Side-chain swaps in a minibinder for a TonB C-terminal domain-containing protein

The target is a TonB C-terminal domain-containing protein from Novosphingobium olei.

Target sequence: MMGASAIVYFRLMVGPDGNPTGCHIQQATNSPEFTDFTCKLLMKRARFAPALDAAGNPTASYYTNSVRWLASAL

Starting binder sequence: MSSSKIRKKVRVVEPFELPDPENPNSRIYGEIAITIVAEKDEKGKIKLSIDIEISNLFSDKEVRKKIYEHVEEVFEKAFDEVEKEL

This is the structural model for those sequences.
Amino acid sequence: MMGASAIVYFRLMVGPDGNPTGCHIQQATNSPEFTDFTCKLLMKRARFAPALDAAGNPTASYYTNSVRWLASAL
Amino acid sequence: MSSSKIRKKVRVVEPFELPDPENPNSRIYGEIAITIVAEKDEKGKIKLSIDIEISNLFSDKEVRKKIYEHVEEVFEKAFDEVEKEL
Repeated sequence: MMGASAIVYFRLMVGPDGNPTGCHIQQATNSPEFTDFTCKLLMKRARFAPALDAAGNPTASYYTNSVRWLASAL
Repeated sequence: MSSSKIRKKVRVVEPFELPDPENPNSRIYGEIAITIVAEKDEKGKIKLSIDIEISNLFSDKEVRKKIYEHVEEVFEKAFDEVEKEL
């Protein structure tokens, strides 16, 4: 278990109220610690304004982005 | 303006100082920096870019657990800040 860098690509499912409902790793550097913890962080704290459909009504949505981890070991 | 984009960048940097479980008189020092860039388009869609930097992710299992707890705390602070400014 050494210092490492990783990029974790995720899909975060978000309900019509803006709260996360699911977190899925799409692709990641081989780093189970970082991938598991990425979803933990997002599910616990991420909050969004509700997405709106064409009529302006709140709707479920998803977000795909990445978390970059940069860690060193001394 | 409905065509305007909103972009907010937040960076929270916090040091940590933890006891060494094998040497109680020794301290383990490090730093956690979290950067969140939030962009909101005209339709309200949000894009988040997150960088998490740890300057001493120590090898000991119990110390690593505590470092991750600090990461969680710093992440909560960074997200709190980005929410206040959106």

All structures and binding outcomes described here come from computation, and none is measured.

What happens when the binder takes N56F and F75I together? Its loop residue Asn56 rests against target Leu74, and its helix residue Phe75 against target Leu41 and Arg45. The result is a large predicted loss, so the start remains the parent sequence, the best design so far. The variant cannot be placed reliably on the target. Losing the ring at position 75 may loosen the helix's packing, but either swap could be responsible.

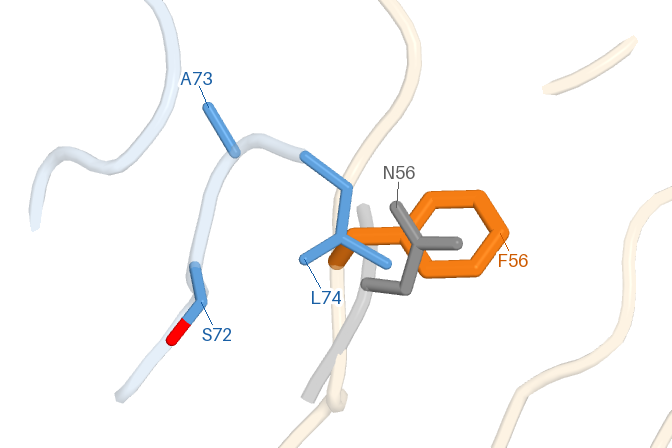
N56F beside target Ser72, Ala73 and Leu74, with the old side chain gray, the new one orange and target residues blue. The close-ups each come from a single predicted structure, whose polar contacts are dashed; some don't hold up in repeat predictions, and the text doesn't count them.

What does D51N do in the binder's third strand, where Asp51 lies against target Arg68? Computed binding is about level, and the swap is not kept. Asn51 only grazes the arginine, which suggests that neither this contact nor the negative charge contributes much.

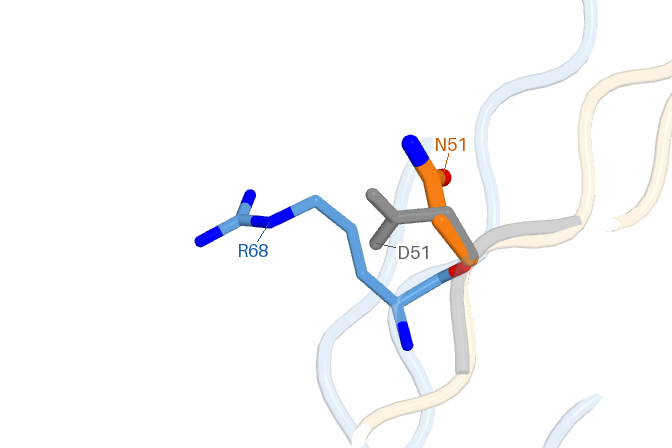
D51N beside target Arg68.

How do I52Y and E76M fare together? In the third strand, Ile52 contacts target Val67 and Trp69 and forms backbone hydrogen bonds with target Arg68 and Leu70. In the helix, Glu76 forms a salt bridge with target Lys44 and touches target Arg45. Predicted binding is much weaker, and the parent sequence stays. No dependable complex emerges. Tyrosine may be too bulky here, though the lost charge could also matter.

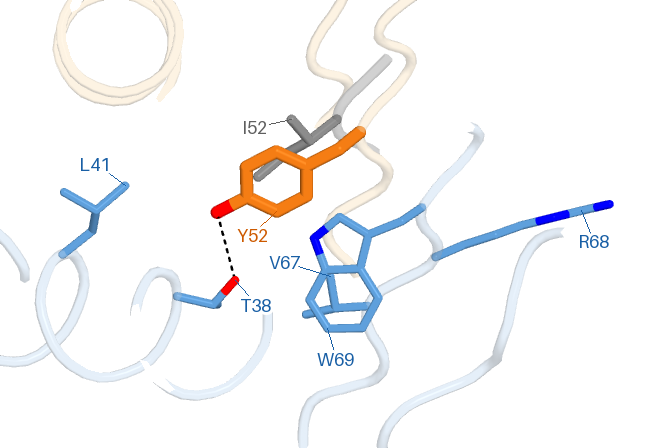
I52Y among target Leu41, Val67, Arg68 and Trp69.

What comes of L18I in the binder's first strand, where Leu18 has no consistent target contact? The predicted effect is neutral, and leucine stays. Ile18 makes no lasting contact either, the likely reason this conservative swap goes unnoticed.

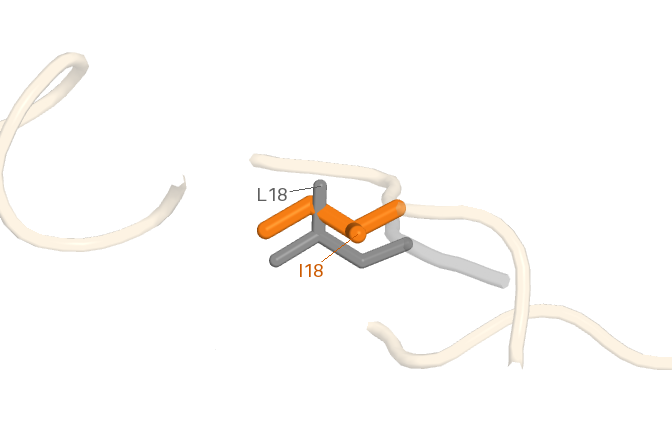
L18I, with no target residue near enough to draw.

How does the third strand respond to I46Y, where Ile46 brushes target Phe48, Ala49 and Tyr63? Predicted binding hardly moves, and the swap is set aside. Tyr46 only skims target Phe48 and Tyr63, so the ring probably buries little extra surface.

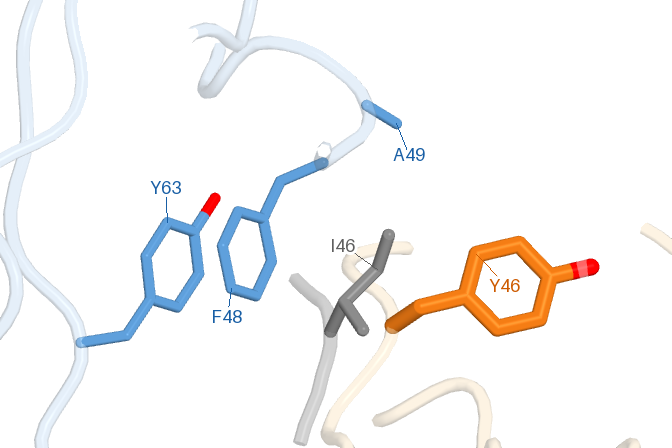
I46Y near target Phe48, Ala49 and Tyr63.

What if E76M is paired with I52L? Again, Ile52 starts against target Val67 and Trp69, and Glu76 is bridged to target Lys44. Computed binding goes down, and both swaps are dropped. Leu52 keeps the backbone bonds but loses target Val67, while Met76 touches target Lys44 and Arg45 without a salt bridge. Other contacts shift too, with binder Val71 leaving target Trp69. Because both steps at position 52 share E76M, leucine appears better tolerated there than tyrosine, but the blame for this loss cannot be divided.

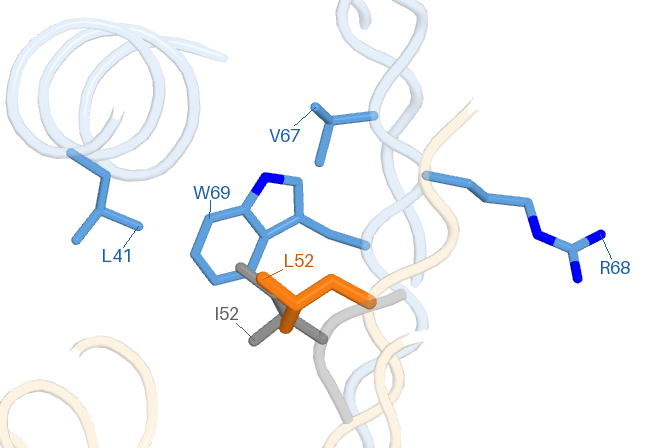
I52L among target Leu41, Val67, Arg68 and Trp69.

What is the effect of Y68F in the helix, where Tyr68 hydrogen-bonds to target Glu33 and lies against it and target Phe34 and Phe37? There is no clear predicted gain or loss, so tyrosine stays. Phe68 gives up the hydrogen bond, keeps the packing and reaches target Trp69. In this aromatic patch, the ring seems to matter more than its hydroxyl.

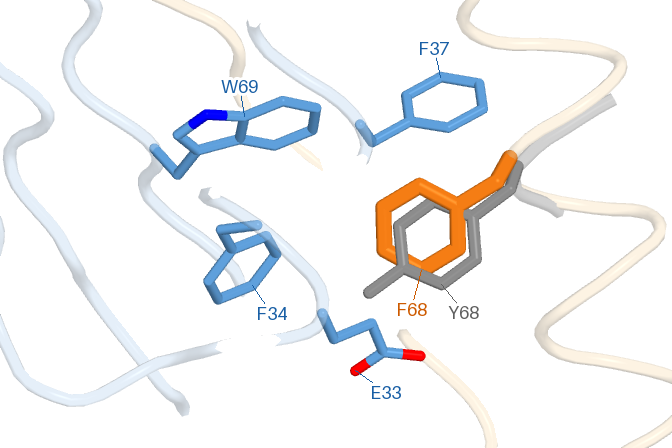
Y68F among target Glu33, Phe34, Phe37 and Trp69.

Does E53S change anything in the third strand, where Glu53 lightly touches target Leu70? The two designs are about equal by the score, and the parent sequence stands. Ser53 makes the same faint contact, suggesting a minor role for this side chain.

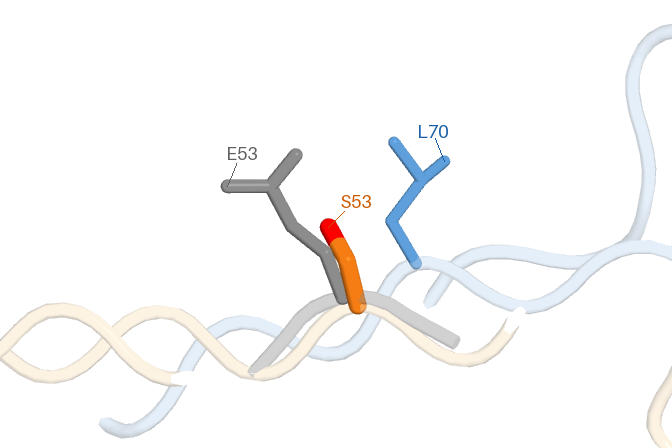
E53S beside target Leu70.

What follows from F79L in the helix, where Phe79 covers target Arg45, Ala46 and Arg47? Computed binding holds steady, and the swap is not adopted. Of those partners Leu79 keeps only Ala46, while salt bridges rearrange and binder Ile50 gains a backbone bond to target Ser66. Such shifts may offset the lost packing.

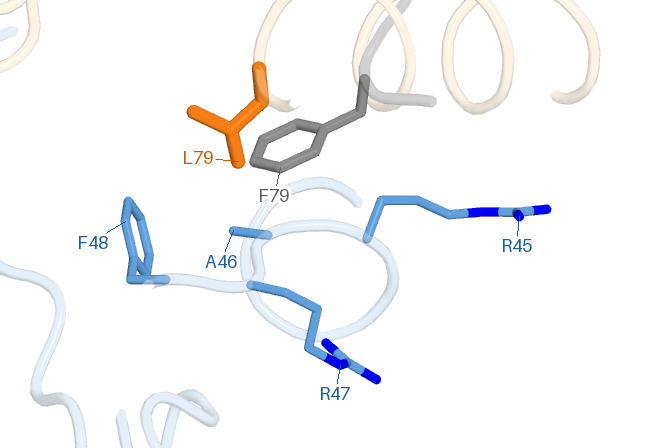
F79L near target Arg45, Ala46, Arg47 and Phe48.

And what follows from F79Y, replacing the same ring over target Arg45, Ala46 and Arg47? This step brings a predicted gain and becomes the parent sequence. Tyr79 still lies against target Arg45 and Ala46 and now hydrogen-bonds to the backbone of target Arg47. The likely benefit is a polar anchor that neither a phenylalanine nor a leucine side chain can supply.

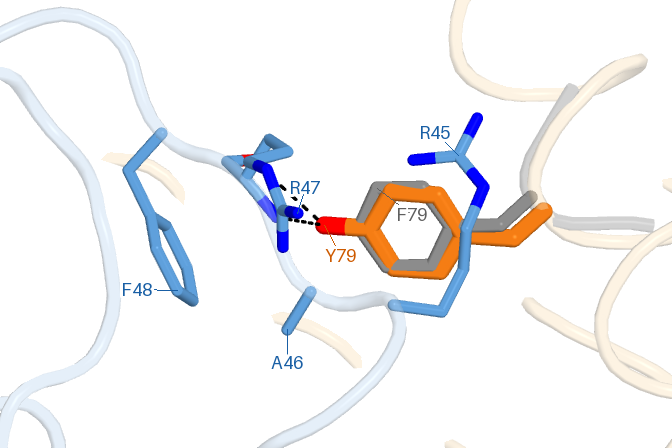
F79Y near target Arg45, Ala46, Arg47 and Phe48.

How does R64Q fare in the helix, where Arg64 forms a salt bridge with target Glu33? The predicted effect is negative, so arginine stays. Shorter and uncharged, Gln64 scarcely reaches the glutamate, which suggests that this charge pair is useful.

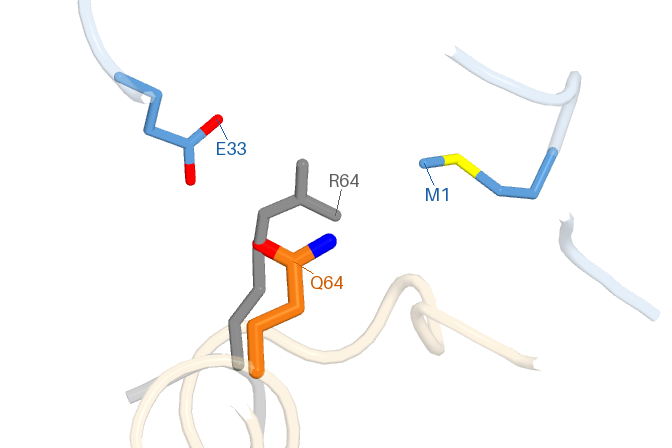
R64Q near target Met1 and Glu33.

What do L48K and V82I do together? In the third strand, Leu48 rests on target Phe48 and has a backbone hydrogen bond to target Asn65, while Val82 in the helix has no regular target partner. Computed binding goes up sharply, and both swaps join the parent sequence. Lys48 leaves target Phe48 but adds a backbone hydrogen bond to target Tyr63. Ile82 still lacks a lasting contact, and binder Glu83 loses its bridge to target Arg45. A better-secured strand may explain the gain, but neither swap is tested alone.

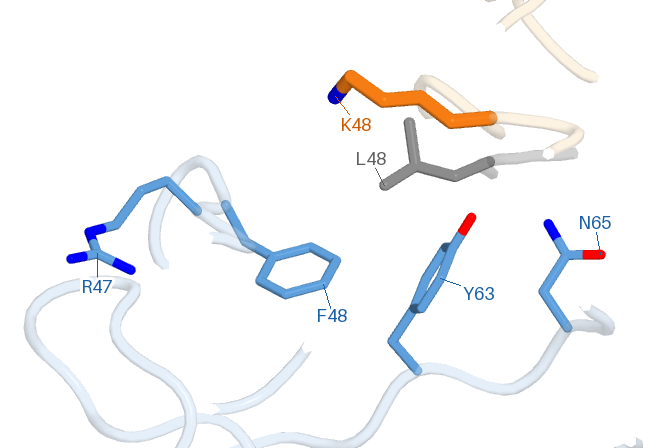
L48K among target Arg47, Phe48, Tyr63 and Asn65.

What happens with L57V in the loop, where Leu57 contacts target Phe34 and Ala71? The variant is far inferior by the score and is discarded. Val57 keeps target Ala71 and makes a backbone bond with target Ser72, but loses target Phe34, while binder Glu72 leaves target Phe37. Valine is probably too short to reach the aromatic patch.

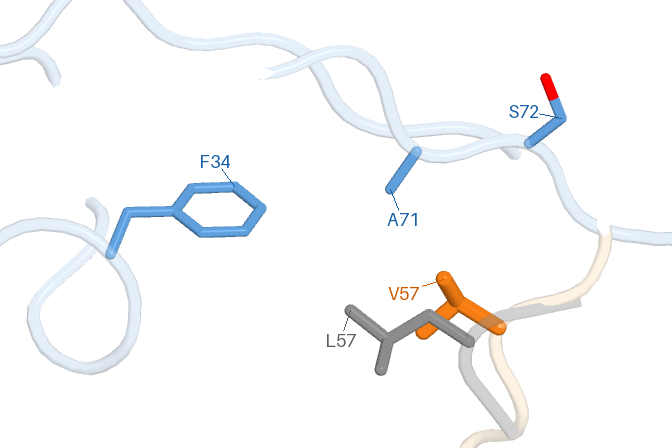
L57V near target Phe34, Ala71 and Ser72.

What does E53D do at the strand position where Glu53 grazes target Leu70? Predicted binding is essentially unchanged, and glutamate stays. Asp53 touches that leucine just as lightly as serine does, again implying a tolerant position.

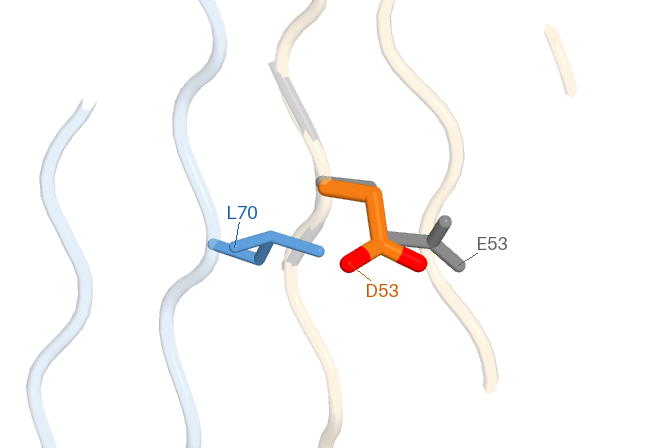
E53D beside target Leu70.

How do K48A and V71S fare as a pair? Lys48 in the strand has backbone hydrogen bonds to target Tyr63 and Asn65, and Val71 in the helix sits against target Phe37 and Trp69. The predicted loss is large, and neither swap is kept. Ala48 loses the bond to target Tyr63, Ser71 loses target Trp69, and binder Ile54 slips off target Ala71. A looser strand, a small polar residue facing aromatic rings, or both could be the cause.

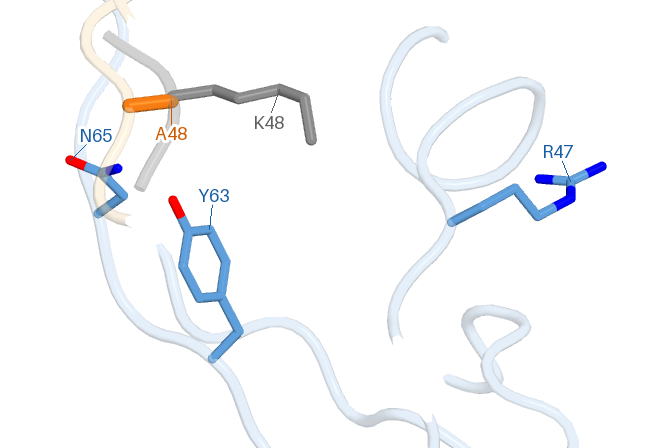
K48A near target Arg47, Tyr63 and Asn65.

What comes of K47Q in the third strand, where Lys47 hydrogen-bonds to the backbone of target Thr64? Computed binding stays roughly where it is, and lysine remains. Gln47 bonds to target Asn65 instead, so one polar contact apparently substitutes for another.

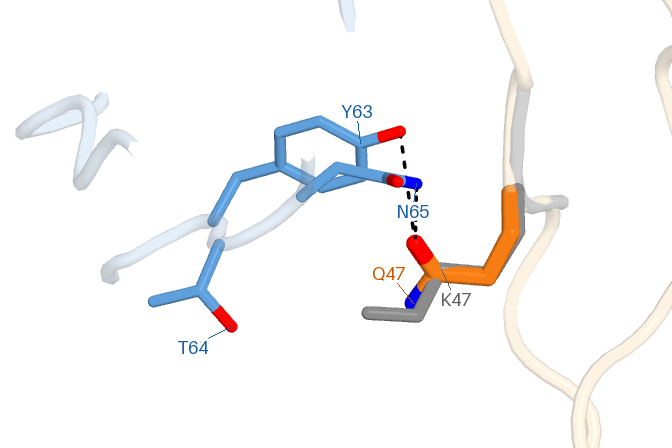
K47Q beside target Tyr63, Thr64 and Asn65.

What does E72K do in the helix, where Glu72 touches target Phe37 and Leu41 and forms salt bridges with target Lys40 and Lys44? The predicted effect is negligible, and the parent sequence is retained. Lys72 keeps the packing but loses the bridges and brings its positive charge near target Lys44. The contacts do not explain why this costs so little.

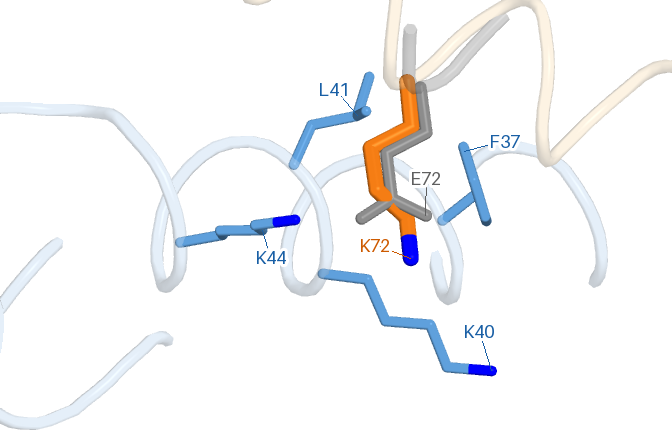
E72K among target Phe37, Lys40, Leu41 and Lys44.

The best design overall carries L48K, F79Y and V82I, and its predicted binding is much stronger than that of the start.

Final binder sequence: MSSSKIRKKVRVVEPFELPDPENPNSRIYGEIAITIVAEKDEKGKIKKSIDIEISNLFSDKEVRKKIYEHVEEVFEKAYDEIEKEL

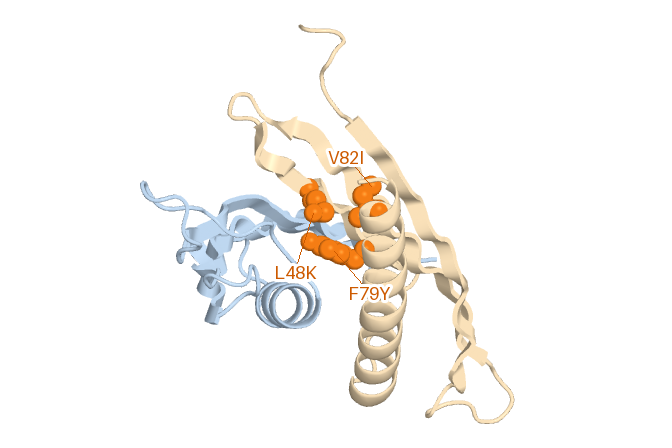
The final complex, with the target pale blue, the binder pale orange and side chains that differ from the start as orange spheres.

For this target, the predictions favor a binder strand whose backbone pairs with target Arg68, Leu70 and Ser72, with binder Ile50, Ile52 and Ile54 covering target Val67, Trp69 and Ala71. They favor Lys48 on that strand, at least alongside Ile82. The target's aromatic patch of Phe34, Phe37 and Trp69 appears to want hydrophobic partners: leucine at binder position 57, an aromatic ring at 68 and probably valine at 71. Along the binder's helix, the best-supported polar contacts are Arg64 to target Glu33 and Tyr79 to the backbone of target Arg47.

The predictions argue against shortening binder Leu57 or removing the charge of Arg64. They also disfavor the paired swaps at binder positions 56 and 75, at 52 and 76, and at 48 and 71, without singling out either member. Binder positions 18, 46, 47, 51, 53 and 72 tolerate the swaps tried, so a modelled contact, even a salt bridge, does not by itself show that a residue carries the interface.